A lysine on one β-strand of the target offers a charged, hydrogen-bonding side chain amid tyrosines and aliphatic residues. The target is a cytotoxic translational repressor of a toxin-antitoxin stability system from Sulfolobaceae, and the binder is a 125-residue nanobody. All structures and changes in binding described here come from prediction, with none measured at the bench.

Target sequence: MRGLNHYKLFLFKAPQRLRRESDKDYAYKILQLVSINLNLGKPLRYKIYNEGNYKKIHAITDKGLIIVKYVEEKEAIAIVKIRKQIRTRFRYFK

Starting nanobody sequence: EVQLVESGGGLVQPGGSLRLSCAASGFTLSTKLIAWFRQAPGKEREGVSGIISALRTIYYADSVKGRFTISSDNAKNTVYLQMNSLRPEDTAVYYCARIRSATPVGLSPSTADYWGKGTLVTVSS

Co-folded model of the target and the binder:
Amino acid sequence: MRGLNHYKLFLFKAPQRLRRESDKDYAYKILQLVSINLNLGKPLRYKIYNEGNYKKIHAITDKGLIIVKYVEEKEAIAIVKIRKQIRTRFRYFK
Amino acid sequence: EVQLVESGGGLVQPGGSLRLSCAASGFTLSTKLIAWFRQAPGKEREGVSGIISALRTIYYADSVKGRFTISSDNAKNTVYLQMNSLRPEDTAVYYCARIRSATPVGLSPSTADYWGKGTLVTVSS
């Protein structure tokens, strides 16, 4: 193990999806919930991936990277890498 | 009532293998983050690996990556930890735990709401 580990995991229930919300609207709502609970910055860019039985969001904030895996209105987990100046190479968890 | 029961610990030589089991009852295992922790003599309890199978999400501590494999059998409501290439520093009591769904986690012991009794793993010549 070489350098600092700045990963956080956050388990939550994915919020209700409103009929008027697009996929992007719903994903952003999830990201806001994660950012508030983990005191992260505003999501700057994000993409949604369909993994079959669950969906995945990859997002960049000014404080780090967020991956969220979720089933709509059910189980969700956020995996967060806090960006910091370190010598150790940044690692991405799946 | 929620219960977690570990088994599979024992004495093994360095380089050997063991498979730990954690049988869960009182809840559906696949929708919760189940984690293995270990506590070596004189040290604090530390996170080893975790799984939430409904989201196909697995975590490993850096010290065990490539040597340990976590998996689940949802039909048996059981989580497994396959431990390969064991080293003397892996000697510890291994605990199975369920992690609270609303808690920011780094697999700290403080994030667990239920614990098993532990199973002892000794790696020695």
């Amino acid at each position: 193990m070489r350098g600092l580990n700045h990963y956080k995991l956050f388990l939550f229930k994915a919020p209700q999806r409103l009929r008027r919300e697009s996929d992007k609207d719903y994903a952003y709502k999830i990201l806001q919930l994660v950012s508030i609970n983990l005191n992260l910055g505003k999501p700057l860019r994000y993409k949604i991936y369909n993994e079959g039985n669950y969906k995945k969001i990859h997002a960049i904030t000014d404080k780090g990277l967020i991956i969220v895996k979720y089933v709509e209105e059910k189980e969700a987990i956020a995996i967060v890498k806090i960006r910091k100046q370190i010598r150790t190479r940044f690692r991405y968890f799946k | 009532e929620v219960q977690l029961v570990e088994s599979g610990g024992g004495l093994v030589q360095p380089g050997g293998s063991l498979r730990l089991s954690c049988a869960a009852s009182g809840f559906t295992l696949s929708t919760k983050l189940i984690a293995w922790f270990r506590q070596a003599p004189g040290k604090e309890r530390e996170g080893v690996s975790g799984i939430i199978s409904a989201l196909r999400t697995i975590y490993y501590a850096d010290s065990v990556k490539g040597r340990f494999t976590i998996s689940s059998d949802n039909a048996k409501n059981t989580v497994y930890l396959q431990m390969n290439s064991l080293r003397p520093e892996d000697t510890a009591v291994y605990y199975c735990a369920r992690i609270r769904s609303a808690t920011p986690v780094g697999l700290s012991p403080s994030t667990a709401d239920y614990w098993g009794k532990g199973t002892l793993v000794t790696v020695s010549s």

Numbering runs sequentially along each chain, without an antibody scheme. The lysine is target Lys69, and the binder's CDR2 loop gathers around it. Binder Leu55 lies against target Tyr54, Lys69, Tyr70, Glu75, Ala76 and Ile77, while binder Arg56 and Thr57 hydrogen-bond to Lys69. In CDR3, Ile99 rests on target Leu11, Ala102 forms a backbone hydrogen bond with that leucine, and Pro104 meets target Phe10 and Leu38. Each variant is built on, and compared with, the best design so far, called the working design.

## Variant 1

Changing leucine 33 to lysine, arginine 56 to serine and tyrosine 59 to phenylalanine sends computed binding down sharply. Binder Leu33, in CDR1, originally grazes target Leu11, Arg56 lies against target Tyr54, and Tyr59 has no steady partner. The variant cannot be placed reliably. Losing the long arginine side chain and putting a charge near Leu11 are both possible causes.

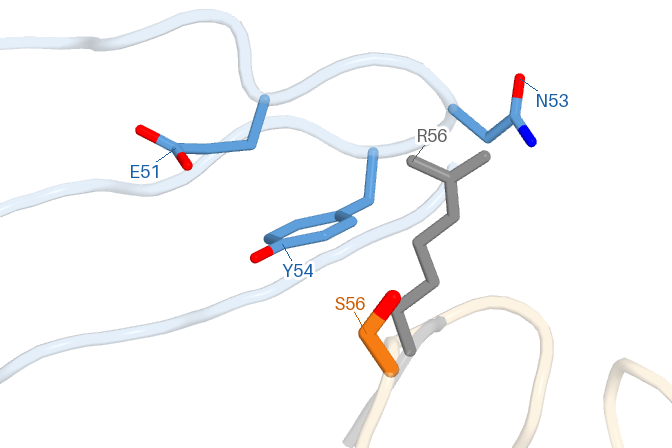
Arginine 56 to serine near target Glu51, Asn53 and Tyr54, with the old side chain gray, the new one orange and target residues blue. Throughout, dashed lines are the polar contacts of just the one model drawn; a bond that most other predictions lack is treated as absent in the text.

## Variant 2

With leucine 33 to valine, leucine 55 to glutamine and proline 104 to tryptophan, computed binding falls steeply. No dependable pose emerges. Glutamine brings a polar amide into the largely nonpolar seat of binder Leu55, and tryptophan replaces a compact ring beside target Phe10 and Leu38. Any of the substitutions could contribute.

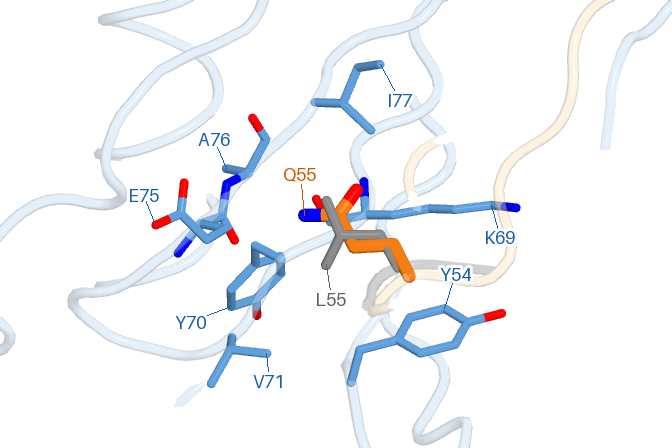
Leucine 55 to glutamine, overlaid on the earlier design's pose, among target residues including Tyr54, Lys69 and Ile77.

## Variant 3

Threonine 31 to asparagine, together with threonine 103 to leucine, lowers computed binding. In the working design, binder Thr31 only brushes target Glu75, and Thr103 skims target Leu9, Phe10 and Leu11. The variant's placement is uncertain, and such faint contacts do not explain the decline.

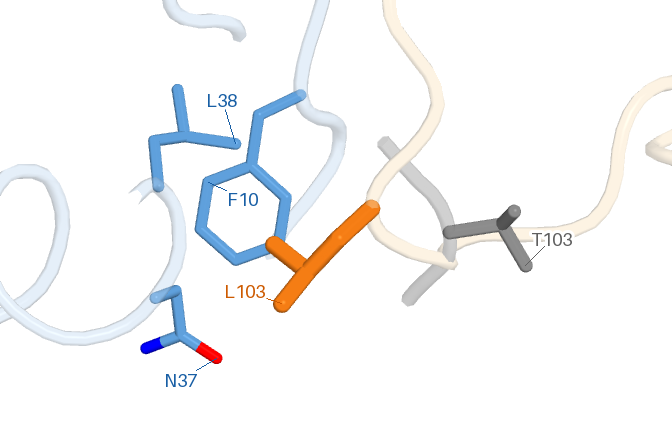
Threonine 103 to leucine, overlaid on the earlier design's pose, near target Phe10, Asn37 and Leu38.

## Variant 4

This variant combines leucine 33 with glycine in its place, leucine 55 to isoleucine and tyrosine 59 to leucine, and computed binding goes far down. The complex has no trustworthy arrangement. Glycine removes the side chain near target Leu11, and isoleucine reshapes a residue in broad contact with the target, but their effects are not separated.

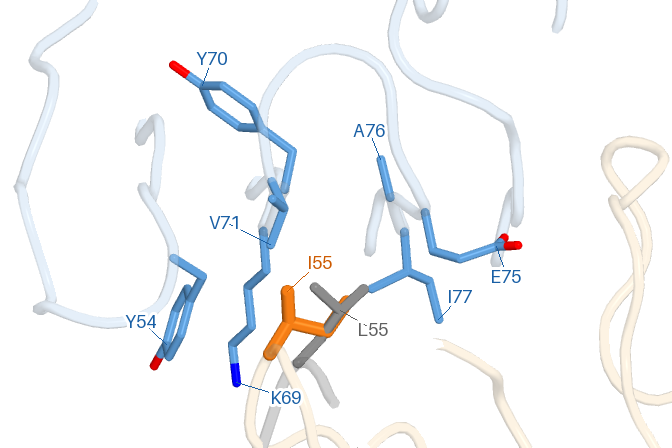
Leucine 55 to isoleucine among target residues including Tyr54, Lys69 and Ile77.

## Variant 5

Leucine 33 to isoleucine, made alone, brings computed binding down. The binder leucine has only a light contact with target Leu11, yet its isomer leaves the pose in doubt. Isoleucine branches closer to the backbone and may disturb the neighboring loops, although the contacts cannot show this. The starting sequence remains the working design.

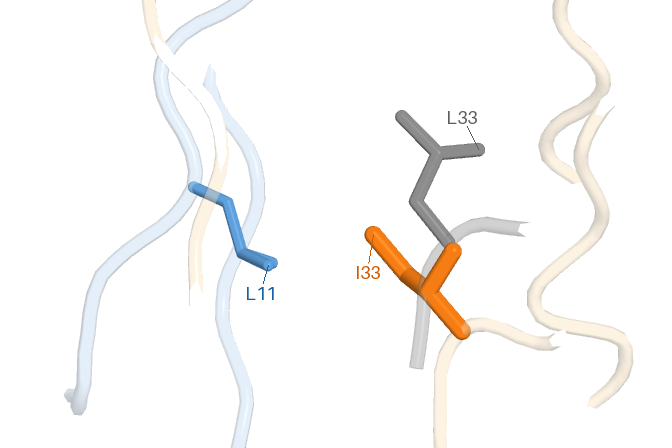
Leucine 33 to isoleucine beside target Leu11.

## Variant 6

After leucine 55 to phenylalanine, threonine 57 to aspartate and valine 105 to leucine, computed binding drops heavily. Binder Thr57 originally hydrogen-bonds to target Lys69 and touches Ile77, while Val105 grazes target Leu9. Aspartate could in principle pair with the lysine, but no reliable pose supports that idea, and the larger residue at binder position 55 confounds the comparison.

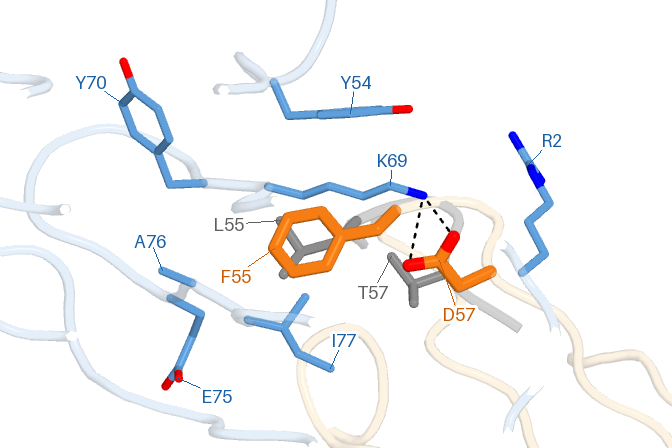
Leucine 55 to phenylalanine and threonine 57 to aspartate, with target residues including Tyr54, Lys69 and Ile77.

## Variant 7

Alanine 54 to serine raises computed binding. The CDR2 alanine makes only glancing contact with target Tyr54, whereas the serine hydrogen-bonds to target Glu75, and binder Ile52 now rests against that glutamate too. A small hydroxyl suits a nearby carboxylate, which probably accounts for the gain. Ser54 enters the working design.

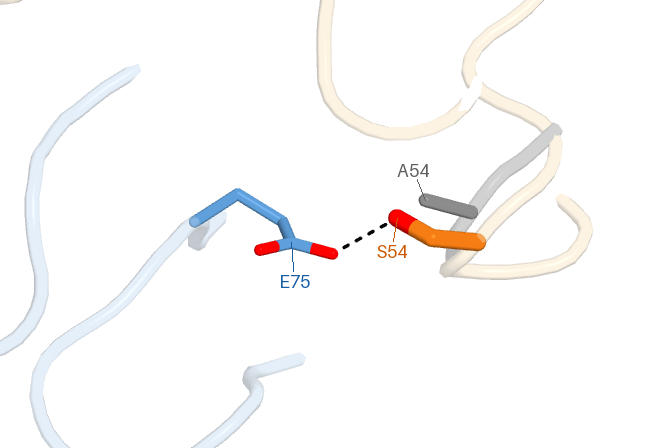
Alanine 54 to serine beside target Glu75.

## Variant 8

Pairing leucine 55 to isoleucine with arginine 56 to lysine pushes computed binding down by a wide margin. Both substitutions look conservative, but the nanobody no longer docks convincingly. Lysine keeps the charge while giving up the flat guanidinium group, which may suit the ring of target Tyr54. The isoleucine could equally be responsible.

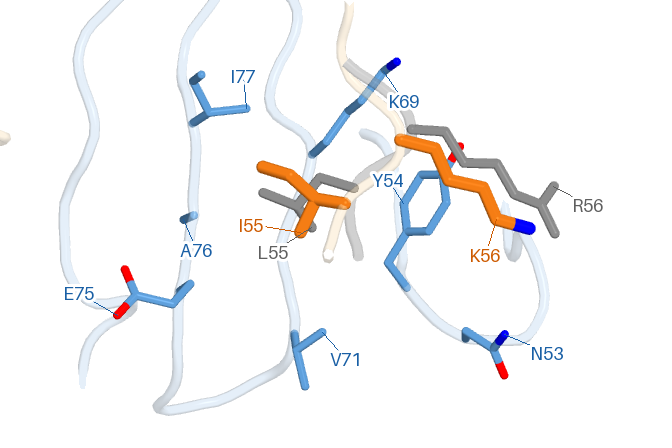
Leucine 55 to isoleucine and arginine 56 to lysine, with target residues including Tyr54, Lys69 and Ile77.

## Variant 9

With serine 101 to histidine and alanine 102 to glycine, computed binding goes up. In CDR3, the serine scarcely reaches target Leu11, while the larger histidine lies against it. Glycine retains the backbone hydrogen bond to Leu11, which needs no side chain, and binder Tyr59 gains contact with target Leu9. Fuller coverage of this strand may explain the rise. Both substitutions are carried forward, their separate shares unknown.

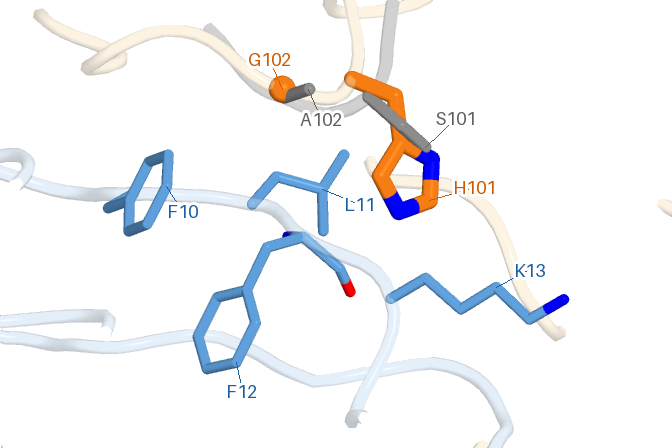
Serine 101 to histidine and alanine 102 to glycine along target Phe10, Leu11, Phe12 and Lys13.

## Variant 10

Leucine 55 to isoleucine, now on its own, causes a large fall in computed binding. The leucine's fit between target Tyr54, Lys69, Ile77 and their neighbors gives way to an unresolved pose. Since the isomers match in size and hydrophobicity, shape seems to be what matters. This substitution may also account for much of the loss in variants 4 and 8.

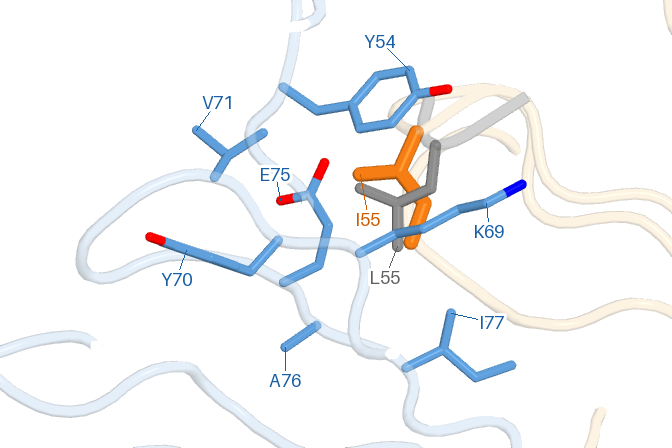
Leucine 55 to isoleucine, with target residues including Tyr54, Lys69, Tyr70 and Ile77.

## Variant 11

When threonine 57 to arginine accompanies glycine 102 to valine, computed binding goes down sharply. The arginine reaches target Met1 and Ile79, but trades the hydrogen bond to Lys69 for a like charge close to it. The valine touches target Leu9 while losing the backbone bond to Leu11. Binder Val105 also loses the backbone bond and side-chain contact it has with Leu9 in the working design. Repulsion and broken strand pairing plausibly outweigh the new contacts.

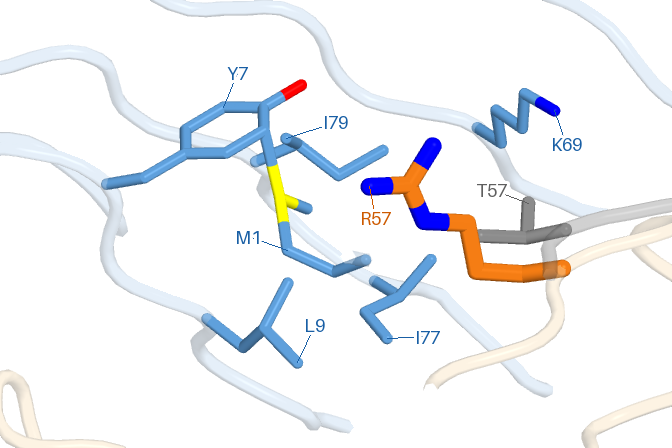
Threonine 57 to arginine near target residues including Met1, Lys69 and Ile79.

## Variant 12

Leucine 55 to phenylalanine plus leucine 107 to methionine takes computed binding far down. The ring touches the same target residues as the leucine, with backbone hydrogen bonds to Tyr54 and Lys69, and the methionine finds target Leu9 where its predecessor had no steady partner. However, binder Thr31 and Ser54 lose target Glu75, and binder Leu33 loses target Leu11. The local additions apparently fail to offset these losses.

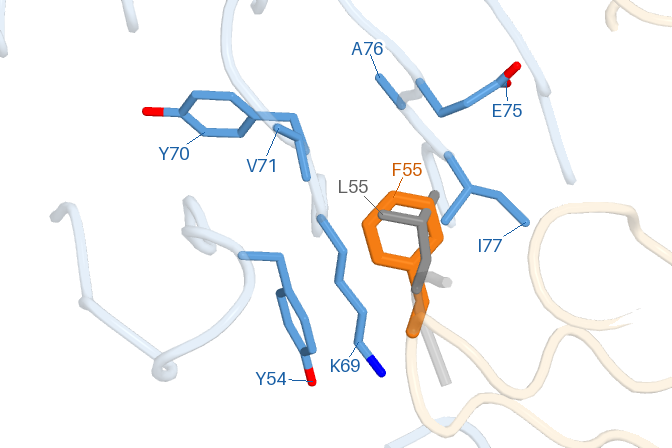
Leucine 55 to phenylalanine among target residues including Tyr54, Lys69 and Glu75.

## Variant 13

Made singly, leucine 55 to phenylalanine lowers computed binding greatly. The ring again occupies the leucine's site, and its backbone bonds to target Lys69. Again binder Leu33 leaves target Leu11, and binder Ser54 loses its bond to Glu75. Phenylalanine thus suffices for a large drop, perhaps because its bulk shifts the surrounding loops.

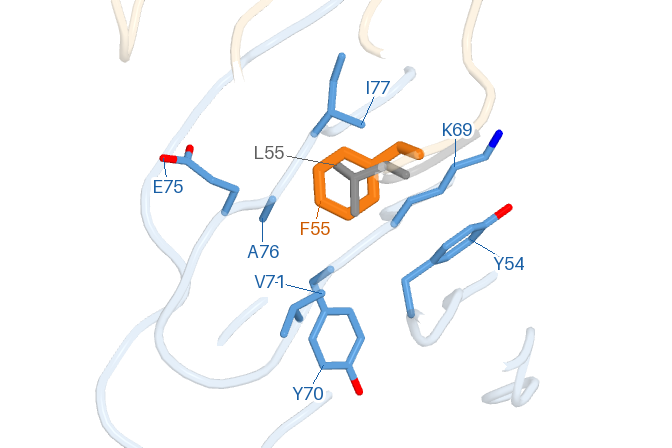
Leucine 55 to phenylalanine, with target residues including Tyr70, Glu75, Ala76 and Ile77.

## Variant 14

Combining leucine 55 to tryptophan, arginine 100 to glycine and glycine 102 to arginine gives a steep decline in computed binding. No credible pose is found. Tryptophan is bulkier still than phenylalanine, and the arginine lands where the binder's backbone pairs with target Leu11, so crowding is possible at either spot. Binder Arg100 had only slight contact with Leu11.

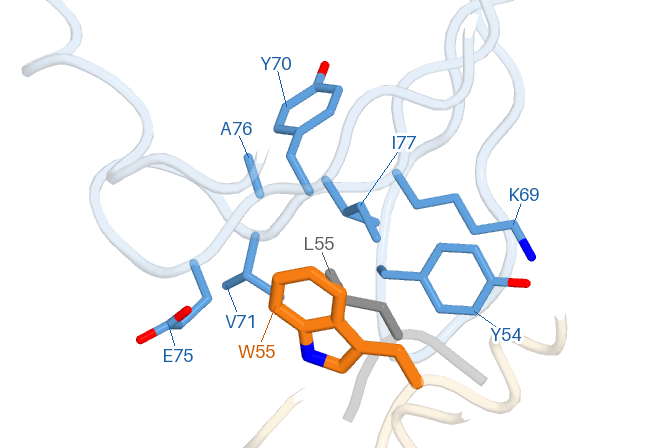
Leucine 55 to tryptophan among target residues including Tyr54, Lys69 and Ile77.

## Variant 15

With leucine 33 to tryptophan and isoleucine 52 to serine, computed binding falls a long way. In the working design these binder residues lie against target Leu11 and Glu75, respectively, but the variant's position is indeterminate. Enlarging one side chain while shrinking the other may spoil the surface that meets the target.

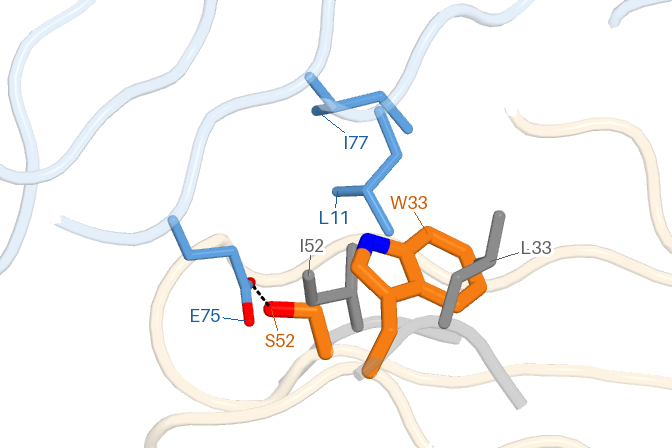
Leucine 33 to tryptophan and isoleucine 52 to serine near target Leu11, Glu75 and Ile77.

## Variant 16

Serine 54 to alanine, combined with threonine 103 to leucine, drives computed binding strongly down. The alanine gives up the hydrogen bond to target Glu75. Binder Leu103 makes firmer contact than the threonine, settling on target Phe10 and Leu38, but binder Val105 loses its side-chain contact with target Leu9. The added hydrophobic surface does not appear to compensate.

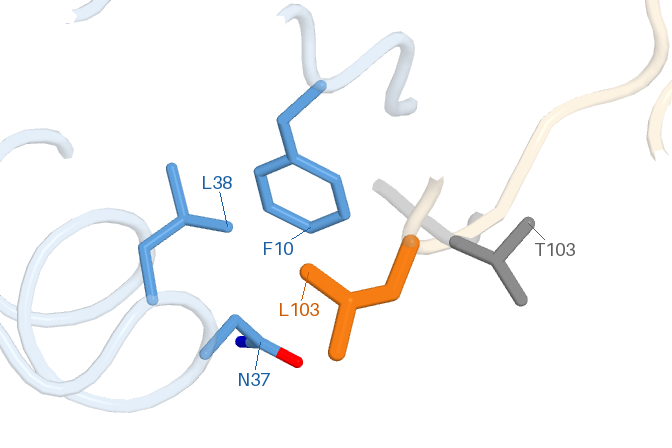
Threonine 103 to leucine near target Phe10, Asn37 and Leu38.

## Variant 17

Serine 54 to alanine with arginine 100 to proline produces a large decrease in computed binding. The bond to target Glu75 disappears, and binder Leu33 parts from target Leu11, which the proline, like the arginine, hardly reaches. The result fits a useful role for the serine hydroxyl, though proline may also constrain CDR3 unfavorably.

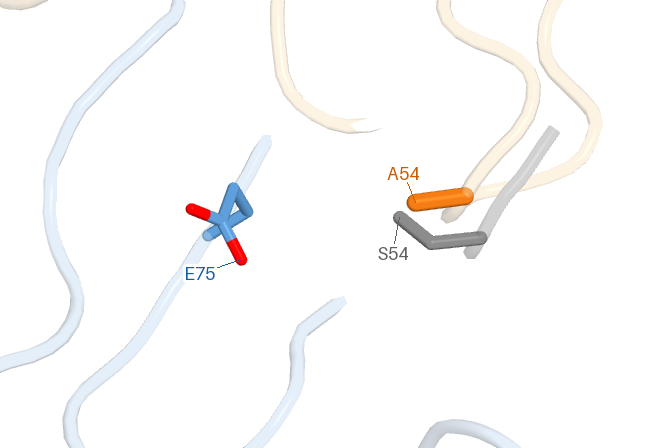
Serine 54 to alanine beside target Glu75.

## Variant 18

For isoleucine 52 to phenylalanine, threonine 103 to glycine and valine 105 to isoleucine, computed binding goes down. The pose shifts. Binder Phe52 reaches target Leu11 as well as Glu75, Gly103 only grazes target Phe10, and Ile105 keeps the backbone bond to target Leu9 without the side-chain contact. Binder His101, Leu55 and Thr57 gain contacts with target Glu75, Lys69 and Ile79, respectively, but binder Thr31, Ser54 and Leu55 lose Glu75. The rearrangement seems a poor trade, with no single substitution identifiable as its cause.

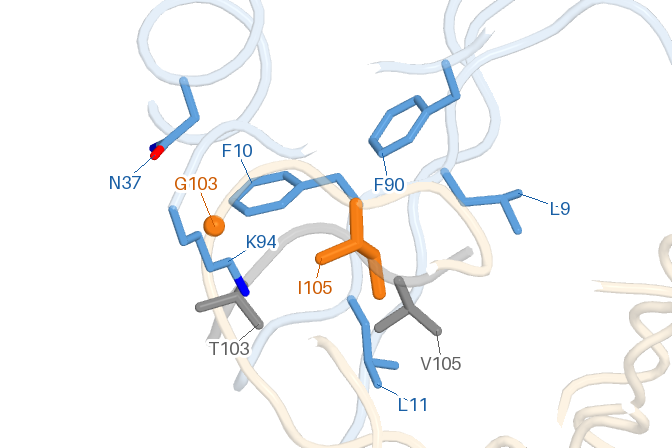
Threonine 103 to glycine and valine 105 to isoleucine, with target residues including Leu9, Phe10 and Leu11.

## Variant 19

With serine 54 to glutamine, valine 105 to isoleucine and leucine 107 to glutamine, computed binding goes up. Binder Gln54 exchanges the hydrogen bond to target Glu75 for contact with Val71. Binder Thr31 and Leu55 also leave Glu75, but binder Lys32 forms a salt bridge with it, and His101 hydrogen-bonds to it and reaches target Lys13. Binder Ile105 keeps its backbone bond to target Leu9 and lies against both Leu9 and Leu11, while position 107 still has no steady partner. New partners for the glutamate and fuller hydrophobic contact may together explain the gain, and all three substitutions are kept.

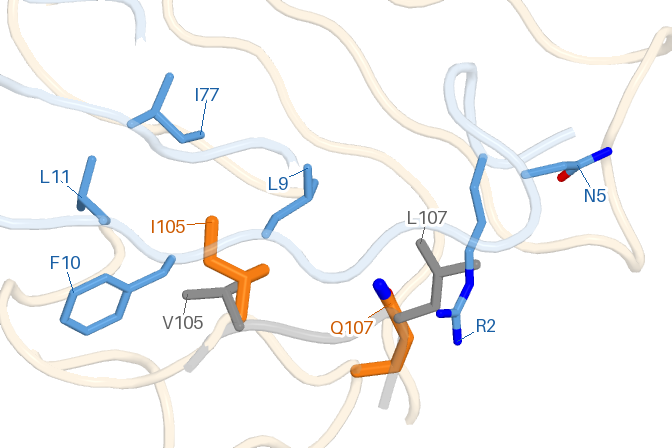
Valine 105 to isoleucine and leucine 107 to glutamine, with target residues including Leu9, Phe10 and Leu11.

## The resulting design

Variant 19 is the best design overall, with computed binding far above that of the start and a confidently predicted interface. It differs from the start by Gln54, His101, Gly102, Ile105 and Gln107.

Final nanobody sequence: EVQLVESGGGLVQPGGSLRLSCAASGFTLSTKLIAWFRQAPGKEREGVSGIISQLRTIYYADSVKGRFTISSDNAKNTVYLQMNSLRPEDTAVYYCARIRHGTPIGQSPSTADYWGKGTLVTVSS

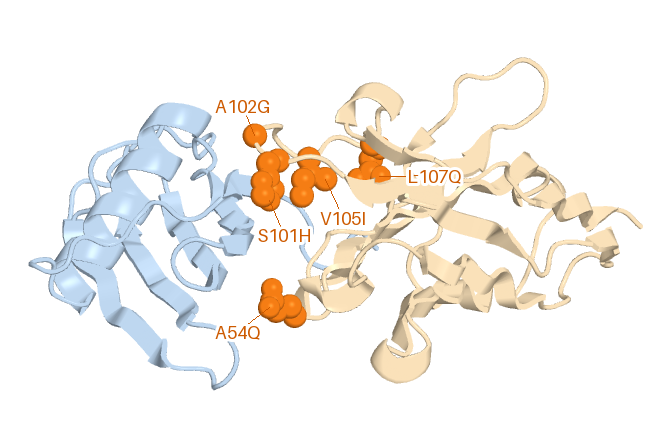
The whole final complex, with the target pale blue, the binder pale orange and side chains that differ from the start as orange spheres.

## What the predictions favor

Around target Lys69, the predictions favor leucine at binder position 55, where both isoleucine and phenylalanine cause large losses on their own. Binder Arg56 against target Tyr54 and a neutral, hydrogen-bonding Thr57 complete this patch, although neither is tested alone.

Along target Leu9 to Lys13, they favor backbone pairing from binder positions 102 and 105, with a small residue at 102 and an aliphatic one at 105. Binder Leu33, Ile99 and His101 cover target Leu11, Tyr59 meets Leu9, and Pro104 rests against Phe10 and Leu38. Target Glu75 appears to reward a polar partner, whether binder Ser54 or Lys32 with His101.

The features to avoid are β-branching at binder positions 33 and 55, aromatic bulk at 55 and, less certainly, positive charge beside target Lys69 or larger side chains at binder position 102. In these models, added contacts seldom pay when they come at the expense of the strand pairing or the hold on Glu75.